# Editing a minibinder against ribose 5-phosphate isomerase B

The target, ribose 5-phosphate isomerase B: MKIAIGSDHAGFELKQEVVKFLKRKKVFFKDFGTFAKESCDYPKIAFPVARAVSKGKFDRGILLCGSGVGMAVAANRIKGIRAVNVKDLYTARQSREHGDANVLCLAGRRLSPKKALRILEVWLTTPFSEEERHKRRIRQLDRFTFS

The starting binder, a 94-residue minibinder: DILARQAREYDRAVAALRKTPAGRRFLRLLERQDRAAKRLGKPPAHYDIREMSEADAAAIVERVEGIEDDEEFYERFMELMDEYEDAARERRAR

Predicted starting complex, target first:
Amino acid sequence: MKIAIGSDHAGFELKQEVVKFLKRKKVFFKDFGTFAKESCDYPKIAFPVARAVSKGKFDRGILLCGSGVGMAVAANRIKGIRAVNVKDLYTARQSREHGDANVLCLAGRRLSPKKALRILEVWLTTPFSEEERHKRRIRQLDRFTFS
Amino acid sequence: DILARQAREYDRAVAALRKTPAGRRFLRLLERQDRAAKRLGKPPAHYDIREMSEADAAAIVERVEGIEDDEEFYERFMELMDEYEDAARERRAR
Repeated sequence: MKIAIGSDHAGFELKQEVVKFLKRKKVFFKDFGTFAKESCDYPKIAFPVARAVSKGKFDRGILLCGSGVGMAVAANRIKGIRAVNVKDLYTARQSREHGDANVLCLAGRRLSPKKALRILEVWLTTPFSEEERHKRRIRQLDRFTFS
Repeated sequence: DILARQAREYDRAVAALRKTPAGRRFLRLLERQDRAAKRLGKPPAHYDIREMSEADAAAIVERVEGIEDDEEFYERFMELMDEYEDAARERRAR
């Protein structure tokens, strides 16, 4: 499993903790930025990460900003992306089992590093359930075209 | 656990590369890449080398080992590793 990871300035510090966790777990990844705490526009990070996942170059993405909300909005503009803003273990698990979520958005200003890493571990290790009702709903998402 | 299995596969690949001269030279380039990224303030990465052959390692070593400038090395090594990983992913996708 290979991860595309990115943050804006508000998610930068939490991203550094996530990168340390990924290195410790020997998870393959590439960091798309930002590379400093200077202000940056979150779509400029979210779109490249989401496109790389959409093309199949990366298996999943992790996007961090202040609340996680903006990253999810931006990433979901890319076809085939199912980005979720997650604040607890239940939602982390459900986003995988039922939604086959491929981009995780974390709140860099709301989550402690400890809680964020617990969420991340659950999210990375929870498989999609493969139930037909969930597959059907995902096909409806994937067929949708913005007009 | 998917993460634990992947970590074991990675460790086995590193051990296999360590047994050959080309593999050992390649592993030193991975360490150099990490140092260069940190020094230059460039993005870190962790490359998927689980299926890397001695020939793959040798080919990469020959193309970058002589590059003395860390920024030039960083960019070239990253480019070659991206190409390698894309090819490896295509071989696994069936």

The site centres on a target strand running from Phe28 to Asp31, with several lysines nearby. A binder loop pairs with this strand through the backbones of Pro44 and His46. Binder helix 1 meets target Met1, Lys26 and Phe28, while helix 4 forms salt bridges with target Lys2, Lys30 and Asp59. All structures and binding changes here are computed predictions, not measurements.

Each round edits the baseline, the best design so far.

## Round 1: Gln6Trp

Problem: What does a tryptophan do in helix 1?

Solution: Gln6Trp scores below the baseline and is dropped. Glutamine hydrogen-bonds to the backbone of target Met1 and rests against target Phe28. Tryptophan exchanges both for packing on target Met1 and Val27, and binder Pro44 loses its backbone bond to target Asp31.

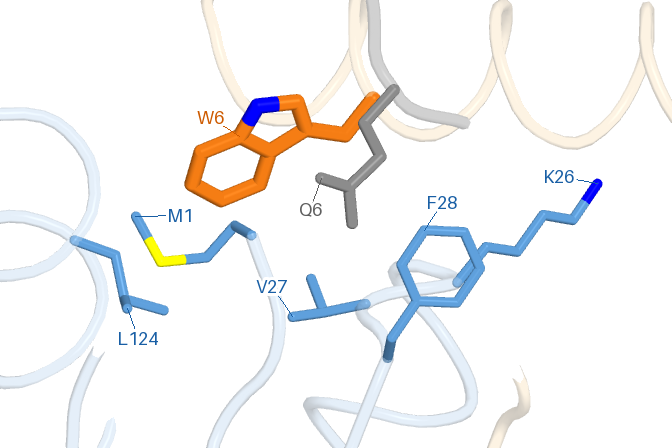
Gln6Trp, with the old side chain gray, the new one orange, and target residues including Met1, Val27 and Phe28 blue. These views use one predicted model apiece and draw its polar contacts as dashes; the text follows the consensus of the predictions, so the two can differ.

## Round 2: Asp1Ile + Gln6Phe

Problem: How do two hydrophobic residues fare near the binder's N-terminus?

Solution: Asp1Ile + Gln6Phe is expected to be a far weaker binder and is discarded. Ile1 finds no steady partner, and Phe6 makes the same exchange as tryptophan. Their separate effects are unknown.

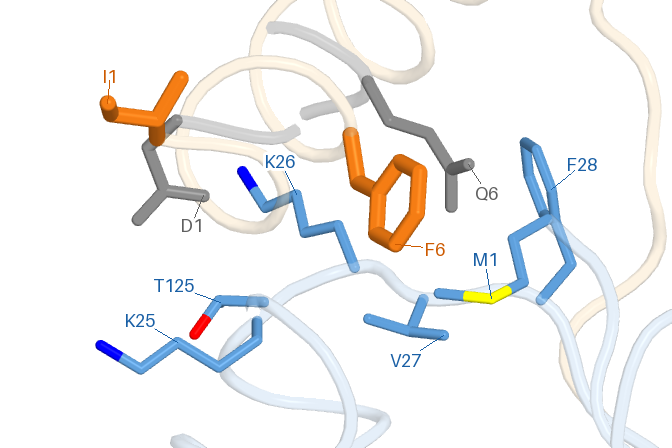
Asp1Ile + Gln6Phe with target Met1, Val27, Phe28 and Thr125.

## Round 3: Gln6Asn + His46Gln

Problem: What follows from new amides in helix 1 and the loop?

Solution: Gln6Asn + His46Gln scores about level with the baseline, which stays. Asn6 hydrogen-bonds to the backbones of target Met1 and Lys26, and Gln46 adds a bond to target Lys23. Binder Pro44 lets go of the target strand, possibly offsetting these gains.

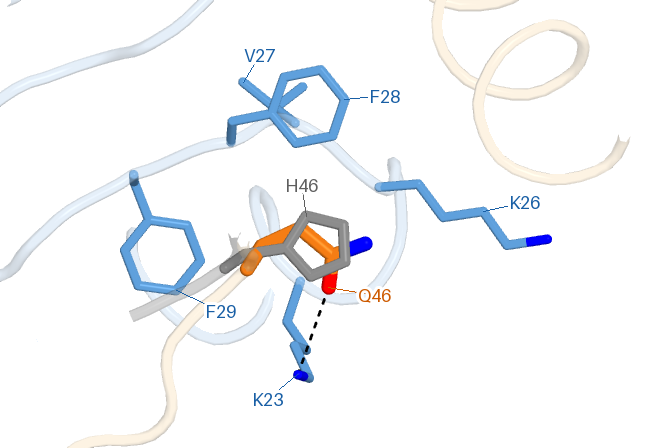
His46Gln with target Lys23, Phe28 and Phe29.

## Round 4: Gln6Asn + Met78Phe

Problem: What if that asparagine comes with a ring in helix 4?

Solution: Gln6Asn + Met78Phe is neither favored nor disfavored, so the baseline stands. Phe78 lies against target Lys30, while Asn6 only grazes target Met1. The hydrogen bond at binder position 6 therefore seems dispensable here.

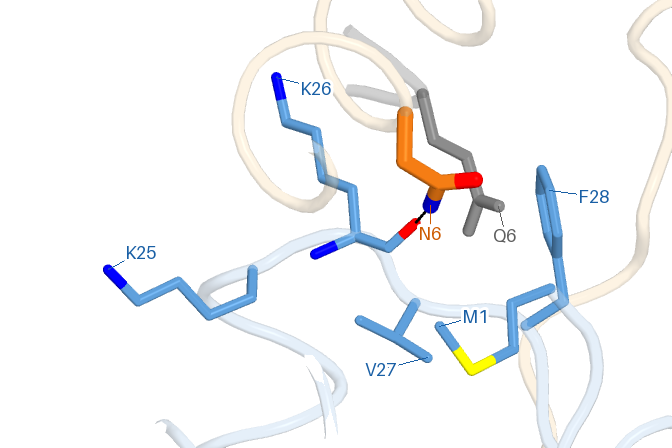
Gln6Asn with target Met1, Lys26 and Phe28.

## Round 5: Pro43Glu + Glu85Asp

Problem: How does a new loop acid combine with a shorter acid in helix 4?

Solution: The calculation disfavors Pro43Glu + Glu85Asp, and neither is kept. Glu43 retains contact with target Phe35 but loses target Asp31, perhaps through charge repulsion. Asp85 keeps the salt bridge to target Lys2 without glutamate's packing. Either edit could be responsible.

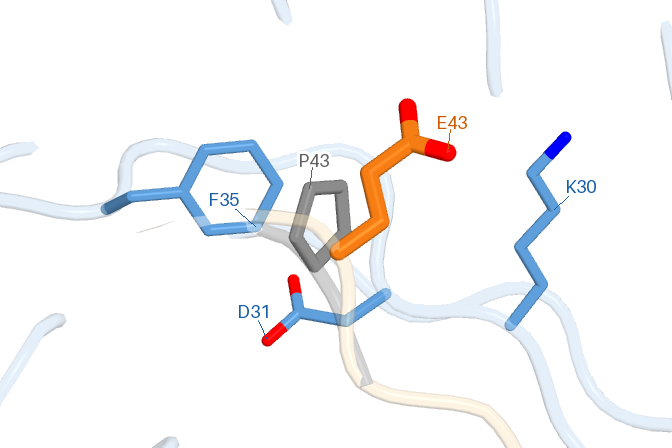
Pro43Glu with target Lys30, Asp31 and Phe35.

## Round 6: Glu85Leu

Problem: What happens when binder position 85 turns hydrophobic?

Solution: Glu85Leu scores far below the baseline and is dropped. Glutamate lies along target Lys2 and pairs with its charge, whereas leucine makes no lasting target contact. That pairing appears to be an important anchor.

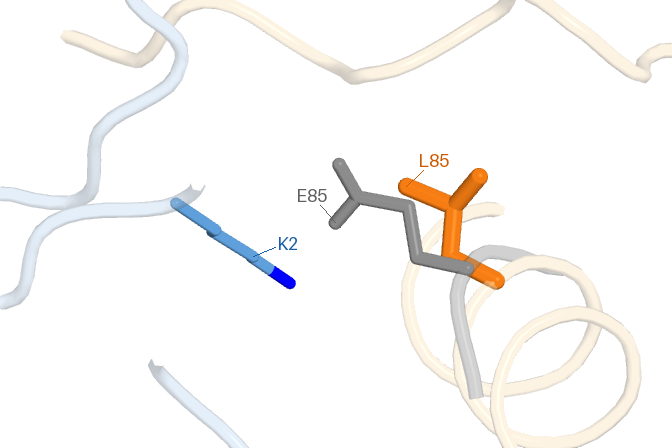
Glu85Leu with target Lys2.

## Round 7: Pro43Ile + Arg89Val

Problem: How do branched side chains fare in the loop and helix 4?

Solution: Pro43Ile + Arg89Val is expected to be a weaker binder and is set aside. Ile43 touches target Val19, Phe29 and Asp31. Valine gives up arginine's salt bridge to target Asp59, its hydrogen bond to the target Gly56 backbone and its packing on target Lys57.

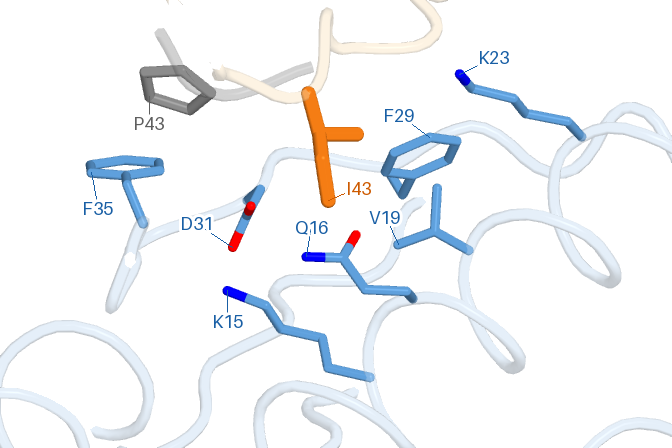
Pro43Ile with target Val19, Phe29, Asp31 and Phe35.

## Round 8: Pro43Ile + Ile49Lys

Problem: What does the same isoleucine do with a different partner edit?

Solution: Pro43Ile + Ile49Lys scores about the same as the baseline, which remains. Ile43 repeats its contacts, and position 49, which only brushed target Phe28, now has no steady partner. This suggests that Arg89Val caused the previous round's loss.

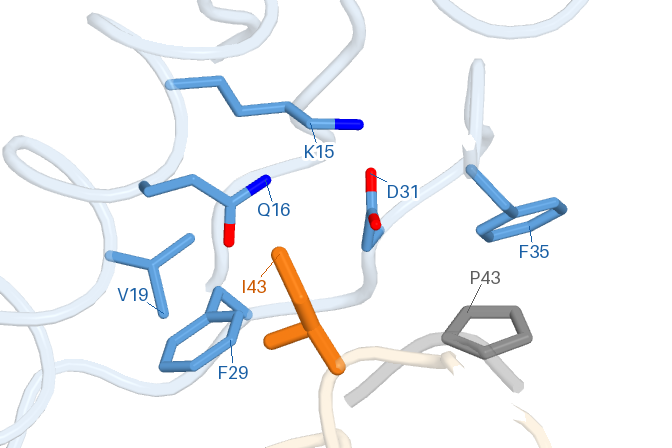
Pro43Ile alongside target Val19, Phe29 and Asp31.

## Round 9: Gln6Tyr

Problem: How does a ring with a polar hydroxyl behave at binder position 6?

Solution: Gln6Tyr is strongly disfavored and is not kept. Tyrosine leans on target Met1 but loses the hydrogen bond and the target Phe28 contact. With all three aromatics, binder Pro44 loses its backbone bond to target Asp31, so bulk here may shift the binder's seating.

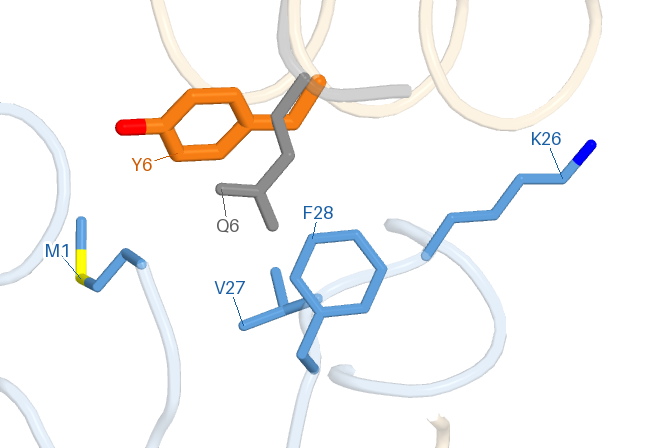
Gln6Tyr with target Met1 and Phe28.

## Round 10: Lys42Pro + Pro44Tyr

Problem: What comes of moving a loop proline and adding a ring?

Solution: Lys42Pro + Pro44Tyr roughly ties with the baseline and does not replace it. Pro42 gains contact with target Phe35, and Tyr44 reaches target Val19 while preserving the backbone pairing. Binder Pro43 loses touch with target Asp31.

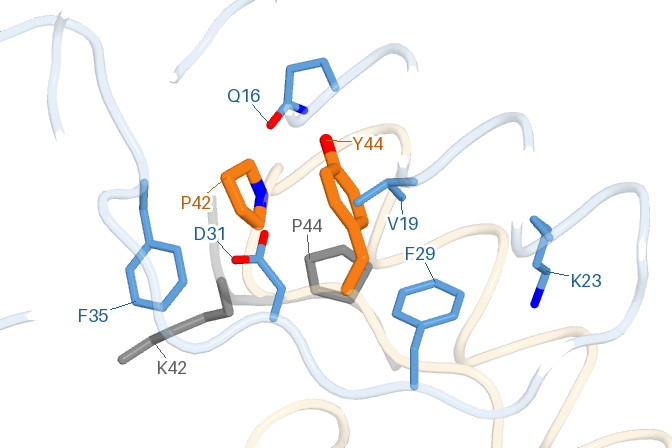
Lys42Pro + Pro44Tyr with target Val19, Phe29, Asp31 and Phe35.

## Round 11: Pro44Glu

Problem: What does an acid do at binder position 44?

Solution: Pro44Glu scores above the baseline and is carried forward. Glutamate keeps the packing on target Phe29 and the backbone bond to target Asp31, and adds a salt bridge to target Lys23. This charge pair probably explains the gain, even though binder Lys38 now lies near the same lysine.

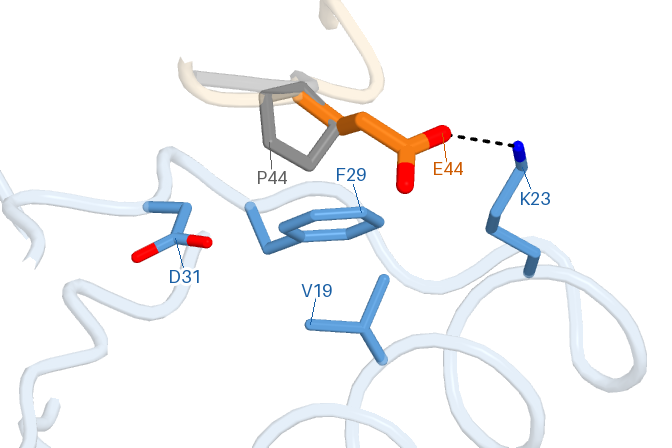
Pro44Glu with target Lys23, Phe29 and Asp31.

## Round 12: Asp11Asn + Arg89Glu

Problem: What if one binder charge is neutralized and another reversed?

Solution: Asp11Asn + Arg89Glu scores below the new baseline and is dropped. Asn11 offers target Lys26 a hydrogen bond in place of a salt bridge. Glu89 cannot pair with target Asp59 and only skims target Lys2, Gly56 and Lys57. Both losses may contribute.

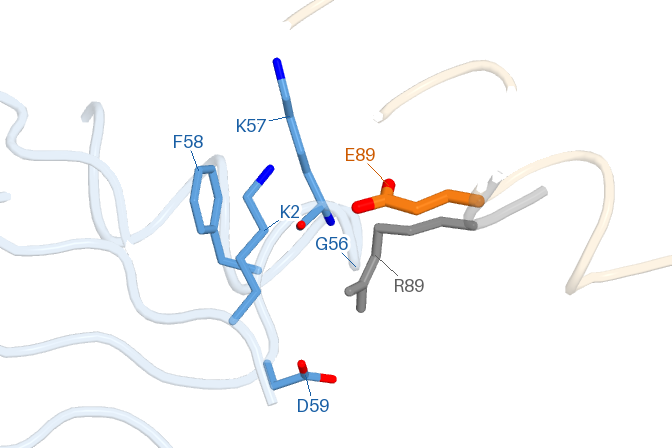
Arg89Glu with target Lys2, Gly56, Lys57 and Asp59.

## Round 13: Phe26Leu + Pro43Gly

Problem: How do smaller residues in helix 2 and the loop fare?

Solution: Phe26Leu + Pro43Gly is expected to be a stronger binder, and both edits join Pro44Glu in the baseline. Binder position 26 has no steady target contact before or after, and Gly43 largely withdraws from target Asp31 and Phe35. Binder Met78 now meets target Lys30, but the contacts do not clearly explain the gain.

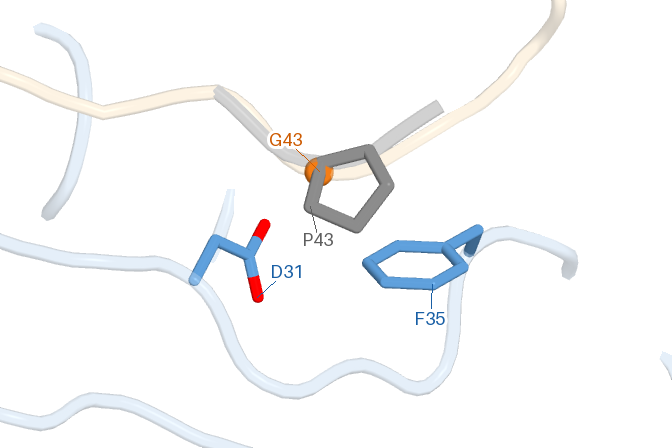
Pro43Gly with target Asp31 and Phe35.

## Round 14: Glu44Leu + His46Gln

Problem: What happens when both strand-pairing residues change?

Solution: Glu44Leu + His46Gln scores on a par with the baseline, which is retained. Leu44 trades the salt bridge to target Lys23 for packing on target Val19. Gln46 and the backbone of binder Ala45 now hydrogen-bond to that lysine, which may compensate.

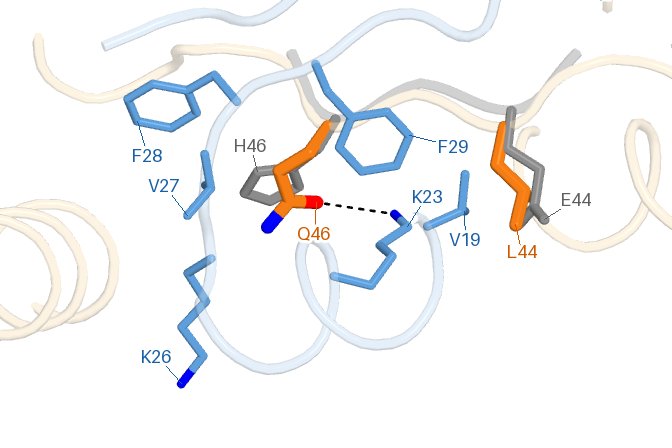
Glu44Leu + His46Gln with target Val19, Lys23 and Phe29.

## Round 15: Ala45Phe

Problem: What does a ring do between those two residues?

Solution: Ala45Phe is disfavored by the calculation, so alanine stays. Both side chains touch target Lys30, but binder Met78 loses its contact with that lysine, suggesting that the ring crowds it out.

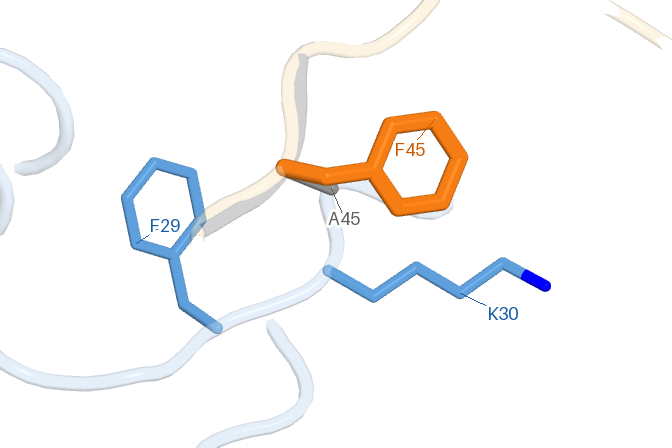
Ala45Phe with target Phe29 and Lys30.

## Round 16: Arg50Pro

Problem: How does proline fare further along the loop?

Solution: Arg50Pro scores far below the baseline and is discarded. Arginine rests on target Phe28, but the variant cannot be placed reliably, so its contacts are unknown. Proline may remove that packing or distort the loop.

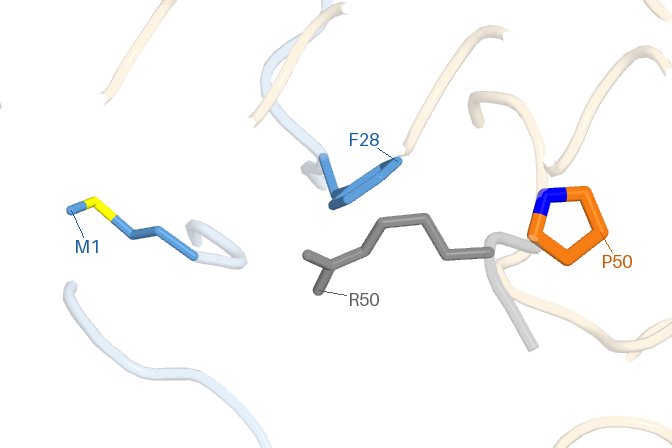
Arg50Pro, laid onto the earlier design's pose, with target Met1 and Phe28.

## The final design

The best design carries Phe26Leu + Pro43Gly + Pro44Glu: DILARQAREYDRAVAALRKTPAGRRLLRLLERQDRAAKRLGKGEAHYDIREMSEADAAAIVERVEGIEDDEEFYERFMELMDEYEDAARERRAR

It scores far above the starting binder, and its interface is predicted with confidence.

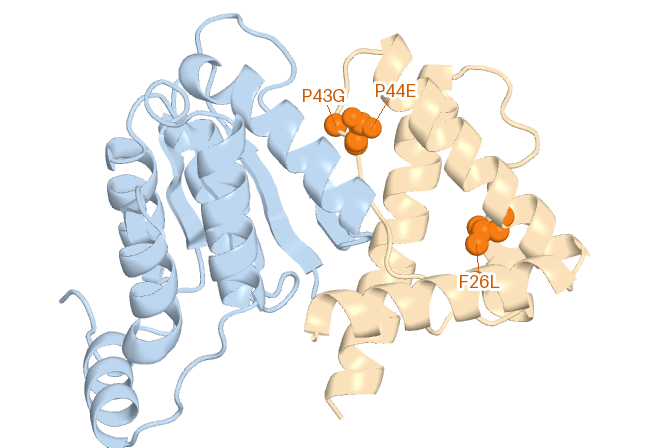
The final complex, with the target pale blue, the binder pale orange and side chains that differ from the start as orange spheres.

## What this target wants

The predictions favor a binder loop whose positions 44 and 46 pair backbone to backbone with target Asp31 and Phe29, surrounded by complementary charges. The clearest cases are binder Glu85 facing target Lys2 and binder Glu44 facing target Lys23, although hydrogen bonds may substitute at the latter. Combined edits also support keeping binder Arg89 for target Asp59 and, less certainly, binder Asp11 for target Lys26.

Elsewhere on the binder, they favor a modest amide at position 6, a small residue at 45, and arginine at 50 against target Phe28. Gly43 and Leu26 are supported only as a pair. The calculation disfavors aromatics at 6, phenylalanine at 45, proline at 50 and leucine at 85, and none of the edits that add hydrophobic bulk at the interface yields a predicted gain.